Target, a HEAT repeat domain-containing protein from Enterobacteriaceae: MNDAKSIINKYRSMSDSEKIEYLRGFNSSLDLMLANFLVDIVKDKSEDELLRIEAVKILGLYRGEYNDELIKKELLKLIVDEDDDEDLKVYIINAFSLMNISESDIDFFLSVIRGEYYILVKEAAFSLLVYHKNSTPAHNALNELLNDETFGKSAKRELNL

Starting design, a 63-residue minibinder: MRRRERAARRAGLTEEEAIAEVARILRERGFANYRLLARIVVSFLLPDDEVEEIVEAVERRLR

In silico complex, binder last:
Amino acid sequence: MNDAKSIINKYRSMSDSEKIEYLRGFNSSLDLMLANFLVDIVKDKSEDELLRIEAVKILGLYRGEYNDELIKKELLKLIVDEDDDEDLKVYIINAFSLMNISESDIDFFLSVIRGEYYILVKEAAFSLLVYHKNSTPAHNALNELLNDETFGKSAKRELNL
Amino acid sequence: MRRRERAARRAGLTEEEAIAEVARILRERGFANYRLLARIVVSFLLPDDEVEEIVEAVERRLR
């Protein structure tokens, strides 16, 4: 029996090294309680960065049958937070790429590409558009980037122009 | 060291199990661009030095 409450209680009793190994062994589809628990780990700036990253990986890899809009909303807040780790933001965007992507999500990532973000964060956001380019919003976003100094050549290639 | 820890192999996965798990995740999501998304999934499961080989193996399995 691996219900969410048992998993959460066991995790909380562990040392940090035990927690890392426990999260790395996780391979079951998430329910909403576990997904929210993992979001709490990702949001906690006092947590070990490796634990925050492992929680992000699980949220992407093992997304369950819940509505992920609230989870995505919390993750987007972390991307815009100037105080959060830049490597974590890259992992968040990569995990986000494995989720259901809406037009508003595309608009957000286009704003990241055009905004004041670290280049590796911008590169992750650009890759998200490429992964989803068969959707109309992502295709349109790539078209808007054709004259971008950093991403224009890559956008042209991905659009076969 | 820190970079290696971030990319460490997730416990309990042999190479064949990792290939199968990646293929399962990609099939469930129905993504059109399997190679790039496979790279993300593999990078979450396995060390960086295994990523390209496993991505190629997954692509063969899904064809």

The site lay across several target helices. At one end, the binder's N-terminal loop placed Arg6 and Arg10 among the target's acidic Glu49, Glu54 and Asp87. The binder's second helix covered a largely nonpolar surface formed by target Leu61, Tyr91, Leu98 and Tyr131, while its first helix passed target Tyr62 and Arg63.

All structures and outcomes described here were predicted by computation, and none was measured. Each mutant was built on and compared with the template, meaning the best design so far. Swaps always refer to binder residues.

## Mutant 1: Ala7Ser and Glu15Asp

Ala7Ser with Glu15Asp scored above the starting design and became the template. In the binder's N-terminal loop, Ser7 grazed target Lys57 and Tyr91, where alanine had made no lasting contact, and neighbouring Arg6 gained packing against that tyrosine. Position 15, in the first helix, stayed out of contact. A small adjustment of the loop may explain the gain, but neither swap was tested alone.

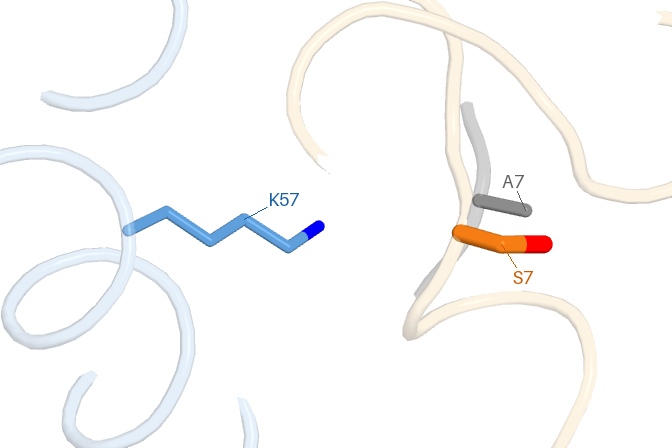
Ala7Ser beside target Lys57, with the old side chain in gray, the new one in orange and the target residue in blue. Dashes in these pictures mark polar contacts in a single prediction; the text follows the consensus of the predictions, so the two can differ.

## Mutant 2: Arg6Tyr and Phe44Glu

The pair Arg6Tyr and Phe44Glu scored far below the template, and no reliable binding pose emerged. Binder Arg6 had formed salt bridges with target Glu49, Asp85 and Asp87. Phe44, on the binder's second helix, had nestled among target Lys57, Leu61, Tyr91, Asn94, Ala95 and Leu98. Removing a cation from an acidic patch and putting a carboxylate into a largely nonpolar pocket could both have been costly.

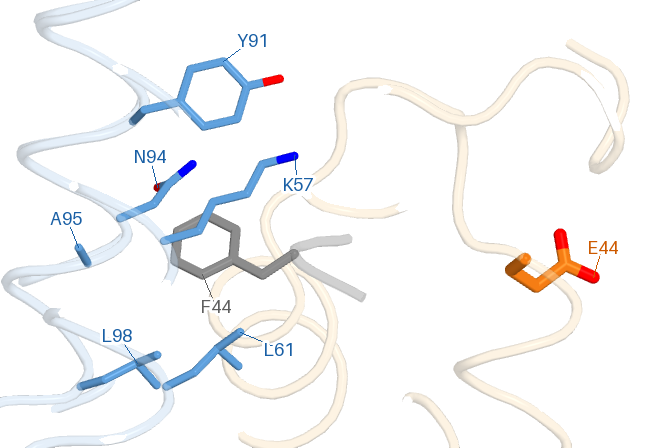
Phe44Glu laid onto the template's pose, with target Lys57, Leu61, Tyr91 and Leu98.

## Mutant 3: Arg6Glu and Phe44His

With Arg6Glu and Phe44His, the design scored far below the template and could not be placed on the target with confidence. Glutamate at position 6 would be expected to repel the target's acidic cluster. Histidine kept a ring at position 44, but a smaller and more polar one, probably less suited to burial.

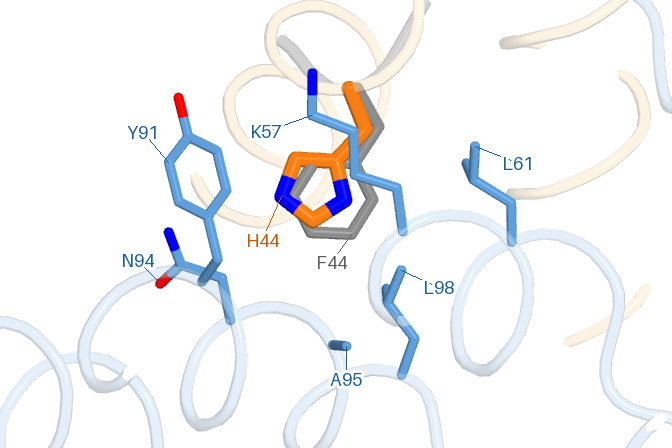
Phe44His among target Lys57, Leu61, Tyr91 and Leu98.

## Mutant 4: Tyr34Asp and Leu36Phe

Combining Tyr34Asp and Leu36Phe gave a mutant that scored above the template, and both swaps were carried forward. In the loop between the binder's first two helices, Tyr34 had lacked a steady partner, whereas Asp34 touched target Tyr131 and hydrogen-bonded to it. On the second helix, Phe36 kept leucine's contact with that tyrosine and also reached target Ser97 and Ser127. The new hydrogen bond, the broader ring or both may have helped.

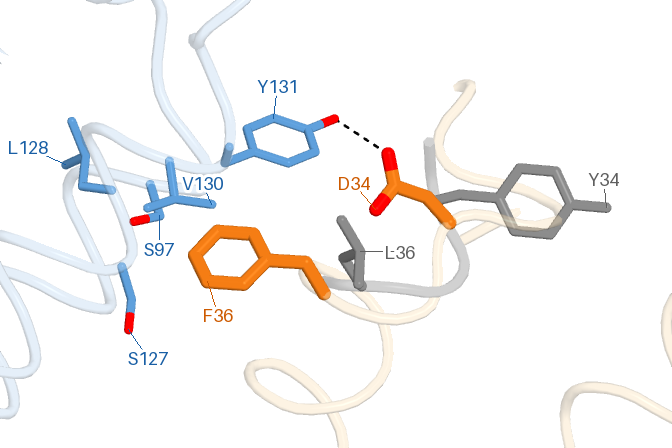
Leu36Phe and Tyr34Asp near target Ser97, Ser127 and Tyr131.

## Mutant 5: Phe31Met and Val41Trp

Phe31Met and Val41Trp together scored far below the template. Binder loop residue 31 traded its contact with target Leu98 for one with Tyr131. On the second helix, Trp41 met target Leu61 and Leu98 just as valine had, but the binder's first helix lost its contacts with target Tyr62 and a hydrogen bond to Gly60. The bulky indole may have pushed that helix away.

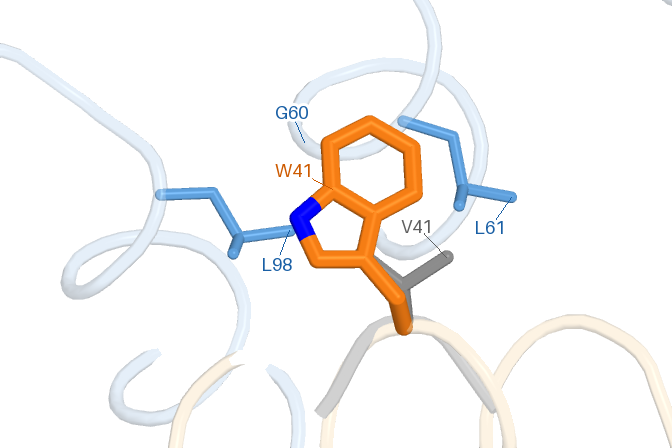
Val41Trp with target Gly60, Leu61 and Leu98.

## Mutant 6: Glu5Ile and Arg29Lys

The mutant carrying Glu5Ile and Arg29Lys scored far below the template. From the binder's first helix, Arg29 had hydrogen-bonded to the backbone of target Gly60, Leu61 and Leu98. Lysine kept only the first of these bonds, suggesting that charge could not replace the several donors of a guanidinium group. Binder Ile5 lost glutamate's contacts with target Arg24 and Leu50, and the pose shifted.

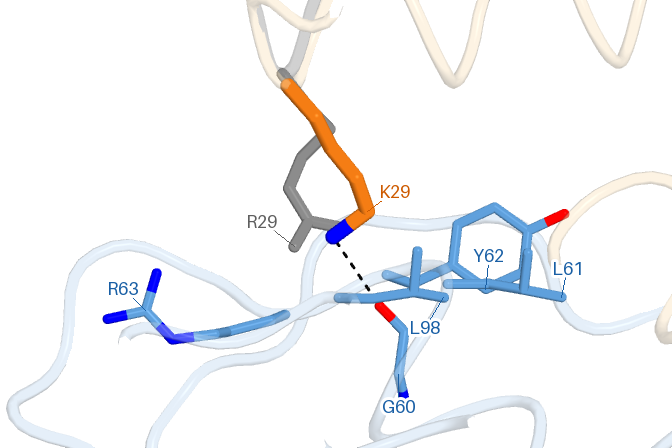
Arg29Lys with target Gly60, Leu61, Arg63 and Leu98.

## Mutant 7: Arg6Leu and Ile40His

Arg6Leu paired with Ile40His scored far below the template. Binder Leu6 preserved arginine's packing against target Leu50, Ile53 and Tyr91 but could form no salt bridges. His40, on the binder's second helix, kept isoleucine's contacts with target Asn94 and Leu98 and added hydrogen bonds to Ser97 and the Asn94 backbone. These apparently could not offset the missing charge and the separation of binder Asp34 from target Tyr131.

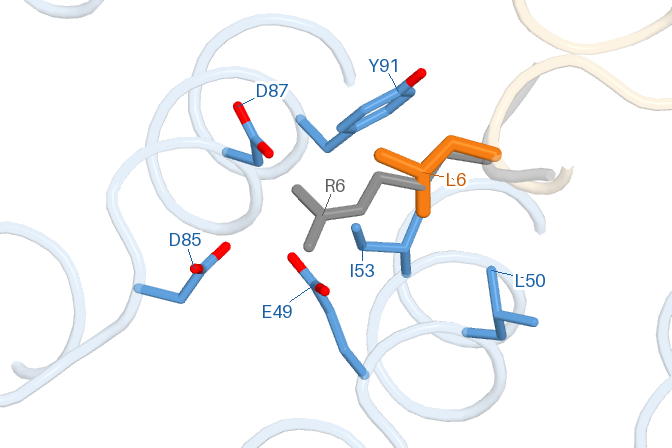
Arg6Leu among target Glu49, Leu50, Ile53, Asp85, Asp87 and Tyr91.

## Mutant 8: Glu5Phe and Leu45Phe

Two aromatic swaps, Glu5Phe and Leu45Phe, scored below the template. Binder Phe5 retained the backbone hydrogen bond to target Arg24 but no longer rested on Leu50. In the second helix, Phe45 lay against target Leu61, as leucine had. Neither ring found a new partner, though the mixed gains and losses elsewhere left the cause unclear.

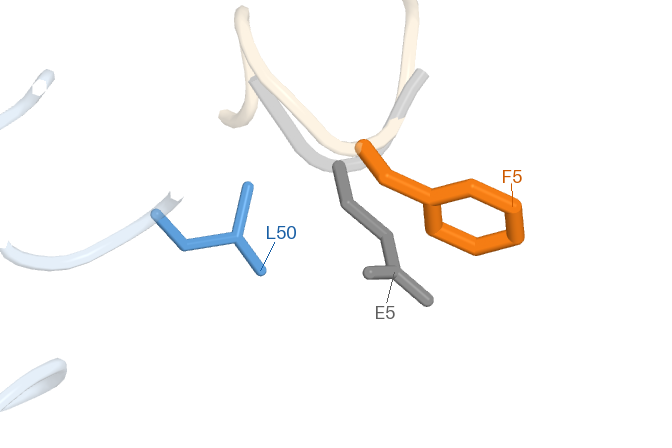
Glu5Phe beside target Leu50.

## Mutant 9: Glu21Leu and Arg29Trp

Changing the first helix by Glu21Leu and Arg29Trp gave a design that scored below the template. Binder Leu21 could not reproduce glutamate's hydrogen bond to target Tyr62. Binder Trp29 leaned on target Arg63 and Leu98 but made none of arginine's bonds to the target backbone. Packing seemed a poor substitute for polar contacts along this edge.

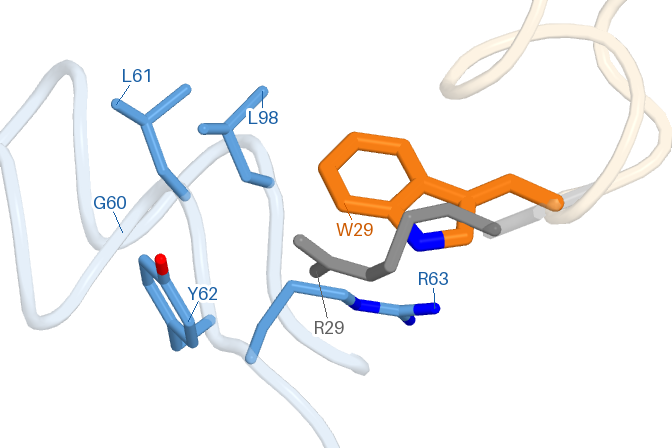
Arg29Trp with target Gly60, Leu61, Arg63 and Leu98.

## Mutant 10: Glu21Asn and Ile40Gln

Glu21Asn with Ile40Gln scored far below the template, leaving no trustworthy pose to inspect. Asparagine may have been too short to reach target Tyr62, and glutamine brought a flexible amide where a branched hydrocarbon had met target Asn94 and Leu98. The two effects could not be separated.

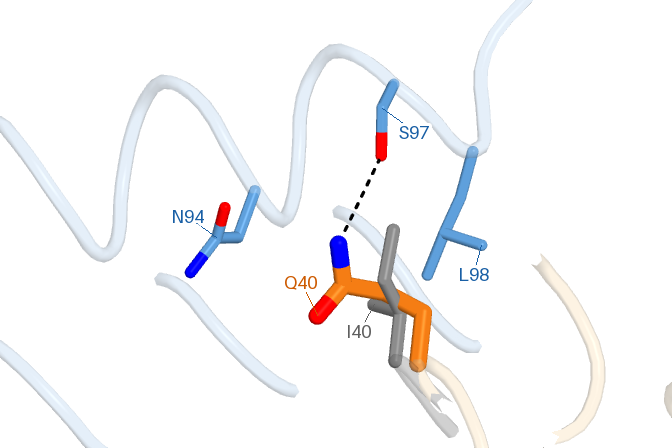
Ile40Gln near target Asn94, Ser97 and Leu98.

## Mutant 11: Arg10Leu and Ile40Arg

After the swaps Arg10Leu and Ile40Arg, the design scored far below the template, and its placement was uncertain. Binder Arg10 had paired with target Glu54 and hydrogen-bonded to the backbone of target Leu23, Arg24 and Phe26. A leucine side chain could do neither. Arginine at position 40 may have added the cost of burying a charge beside target Leu98.

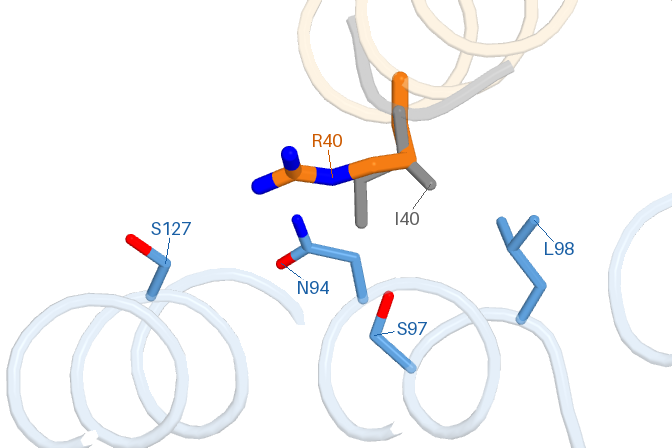
Ile40Arg near target Asn94, Ser97, Leu98 and Ser127.

## Mutant 12: Ala11Gly and Leu37Ile

Ala11Gly with Leu37Ile scored above the template and replaced it. Binder Ala11 had only brushed target Glu21 and Arg24, whereas Gly11 formed a backbone-to-backbone hydrogen bond with the latter, perhaps through glycine's greater conformational freedom. In the same loop, binder Arg4 gained a salt bridge to target Asp48, although binder Arg10 gave up its hydrogen bond to target Arg24. On the second helix, Ile37 kept leucine's partners, target Ser97, Leu98 and Tyr131. Either swap could have contributed.

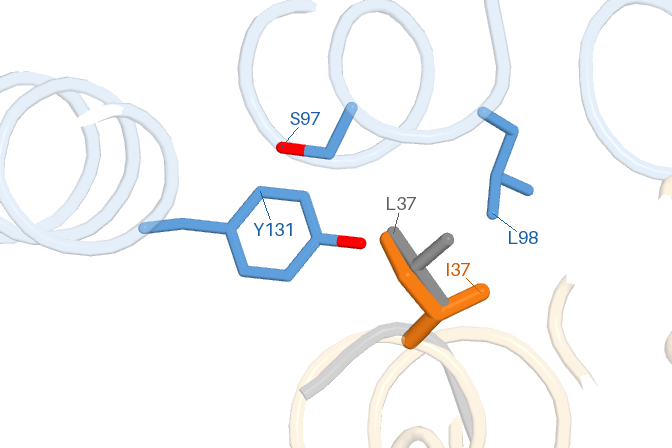
Leu37Ile against target Ser97, Leu98 and Tyr131.

## Mutant 13: Ile19Val and Leu46Val

The mutant with Ile19Val and Leu46Val scored far below the template. Neither position 19, in the first helix, nor position 46, just past the second, held a steady target contact before or after, so direct contacts did not explain the result. Smaller side chains may have altered the binder's own packing: its first helix gained contacts with target Leu61, while its N-terminal loop lost salt bridges to target Asp48 and Asp85.

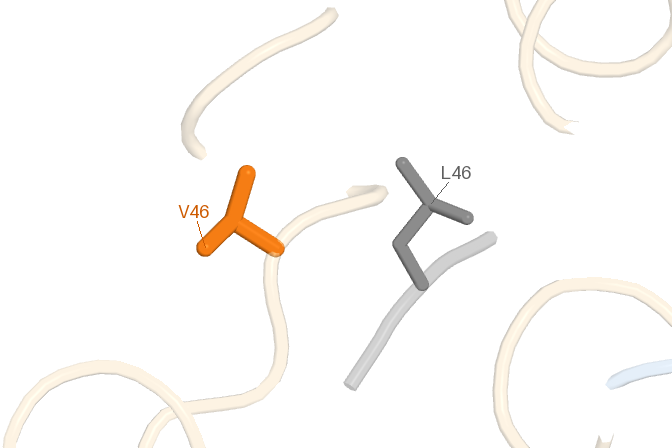
Leu46Val, with the old binder laid onto the new pose and no target residue near enough to draw.

## Mutant 14: Asp34Val and Leu45Met

Asp34Val and Leu45Met together scored far below the template. Valine lost both the hydrogen bond and the packing that binder Asp34 had made with target Tyr131. Binder Met45 still touched target Leu61. The lost tyrosine contact was the more visible change, but the more flexible methionine may also have carried a cost.

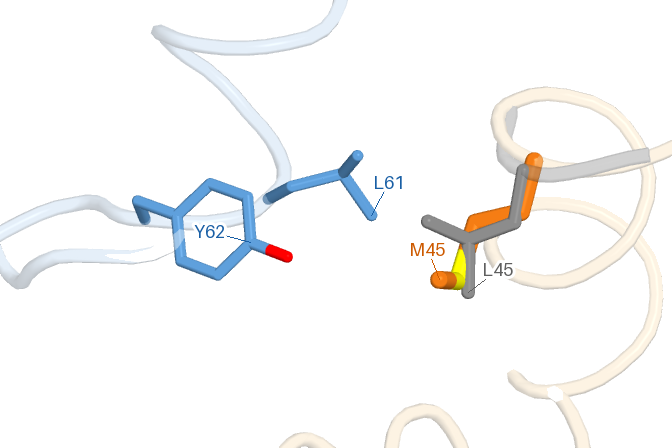
Leu45Met beside target Leu61 and Tyr62.

## Mutant 15: Arg10Pro and Phe44Trp

With Arg10Pro and Phe44Trp, the binder scored far below the template. Proline merely grazed target Arg24 and made none of arginine's polar contacts, and the surrounding loop lost salt bridges to target Asp48 and Glu49. Binder Trp44 met the same pocket residues as phenylalanine. Disruption of the loop was a plausible cause, though crowding by the larger ring could not be excluded.

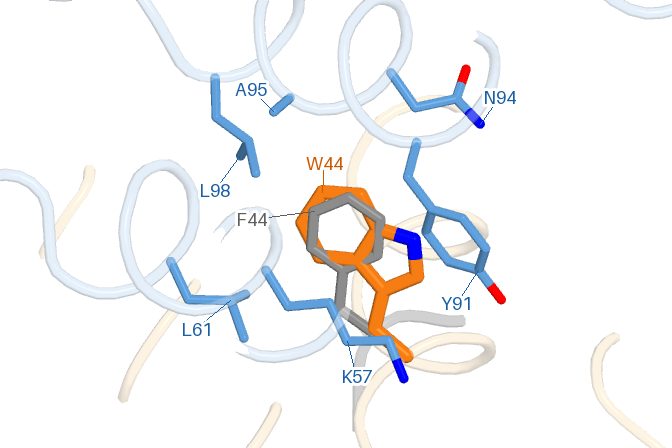
Phe44Trp among target Lys57, Leu61, Tyr91 and Leu98.

## Mutant 16: Ala8Tyr and Arg10Glu

Ala8Tyr plus Arg10Glu scored below the template. Binder Tyr8, like the alanine before it, only skimmed the target. Binder Glu10 found no lasting partner, as might be expected of an acid replacing the partner of target Glu54, and the loop's bridges to target Asp48 and Glu49 disappeared. Binder Arg9 picked up a hydrogen bond to the backbone of target Arg24, which may have softened the loss.

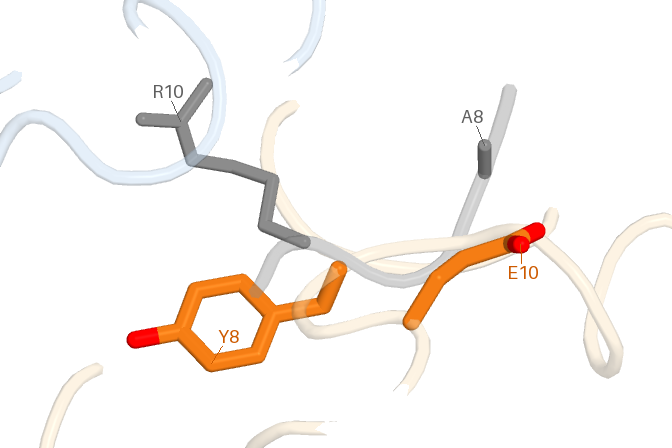
Arg10Glu and Ala8Tyr, with the old binder laid onto the new pose and no target residue near enough to draw.

## Mutant 17: Asp34Val and Phe44Asp

The combination of Asp34Val and Phe44Asp scored far below the template. Binder Val34 again failed to engage target Tyr131. Binder Asp44 formed a salt bridge with target Lys57, but sat near the like charge of target Glu54 and lost phenylalanine's packing against Leu61, Asn94, Ala95 and Leu98. The pose shifted, suggesting that an ion pair could not stand in for the buried ring.

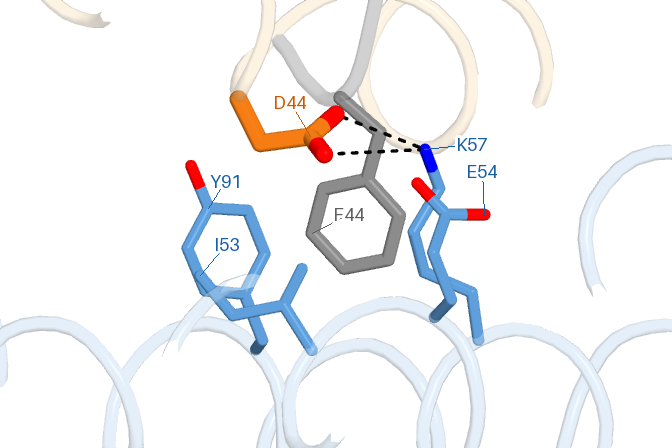
Phe44Asp with target Ile53, Glu54, Lys57 and Tyr91, the old binder laid onto the new pose.

## The final design

The best design was mutant 12, which carried Ala7Ser, Ala11Gly, Glu15Asp, Tyr34Asp, Leu36Phe and Leu37Ile. It scored far above the starting design, and its interface was predicted with confidence.

Final sequence: MRRRERSARRGGLTDEEAIAEVARILRERGFANDRFIARIVVSFLLPDDEVEEIVEAVERRLR

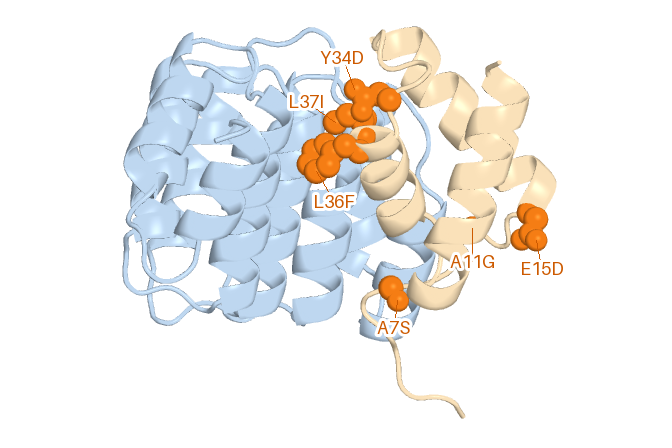
The final complex, with the target in pale blue, the binder in pale orange and the side chains that differ from the start as orange spheres.

## What the target wanted from a binder

Because the swaps came in pairs, preferences at single positions remained inferences. At the acidic end of the site, the predictions favored arginines on the binder: Arg6 for target Glu49, Asp85 and Asp87, Arg10 for target Glu54 and nearby backbone, and Arg4 in a supporting bridge to target Asp48. Small residues, Ser7 and Gly11, accompanied them in the best-scoring loop.

Across the nonpolar surface, the predictions favored binder Phe44 in the pocket between target Leu61, Tyr91 and Leu98, flanked by aliphatic side chains at binder positions 37, 40, 41 and 45. At the edges, they favored binder Asp34 and Phe36 around target Tyr131, binder Glu21 for target Tyr62, and binder Arg29 as a multiple donor to the target backbone.

The predictions argued against replacing binder Arg6, Arg10, Arg29 or Asp34, putting polar or charged groups at positions 40 and 44, and adding bulk at 41, 44 or 45. They also counselled care away from the interface, since shortening binder Ile19 and Leu46 together was enough to make predicted binding much poorer.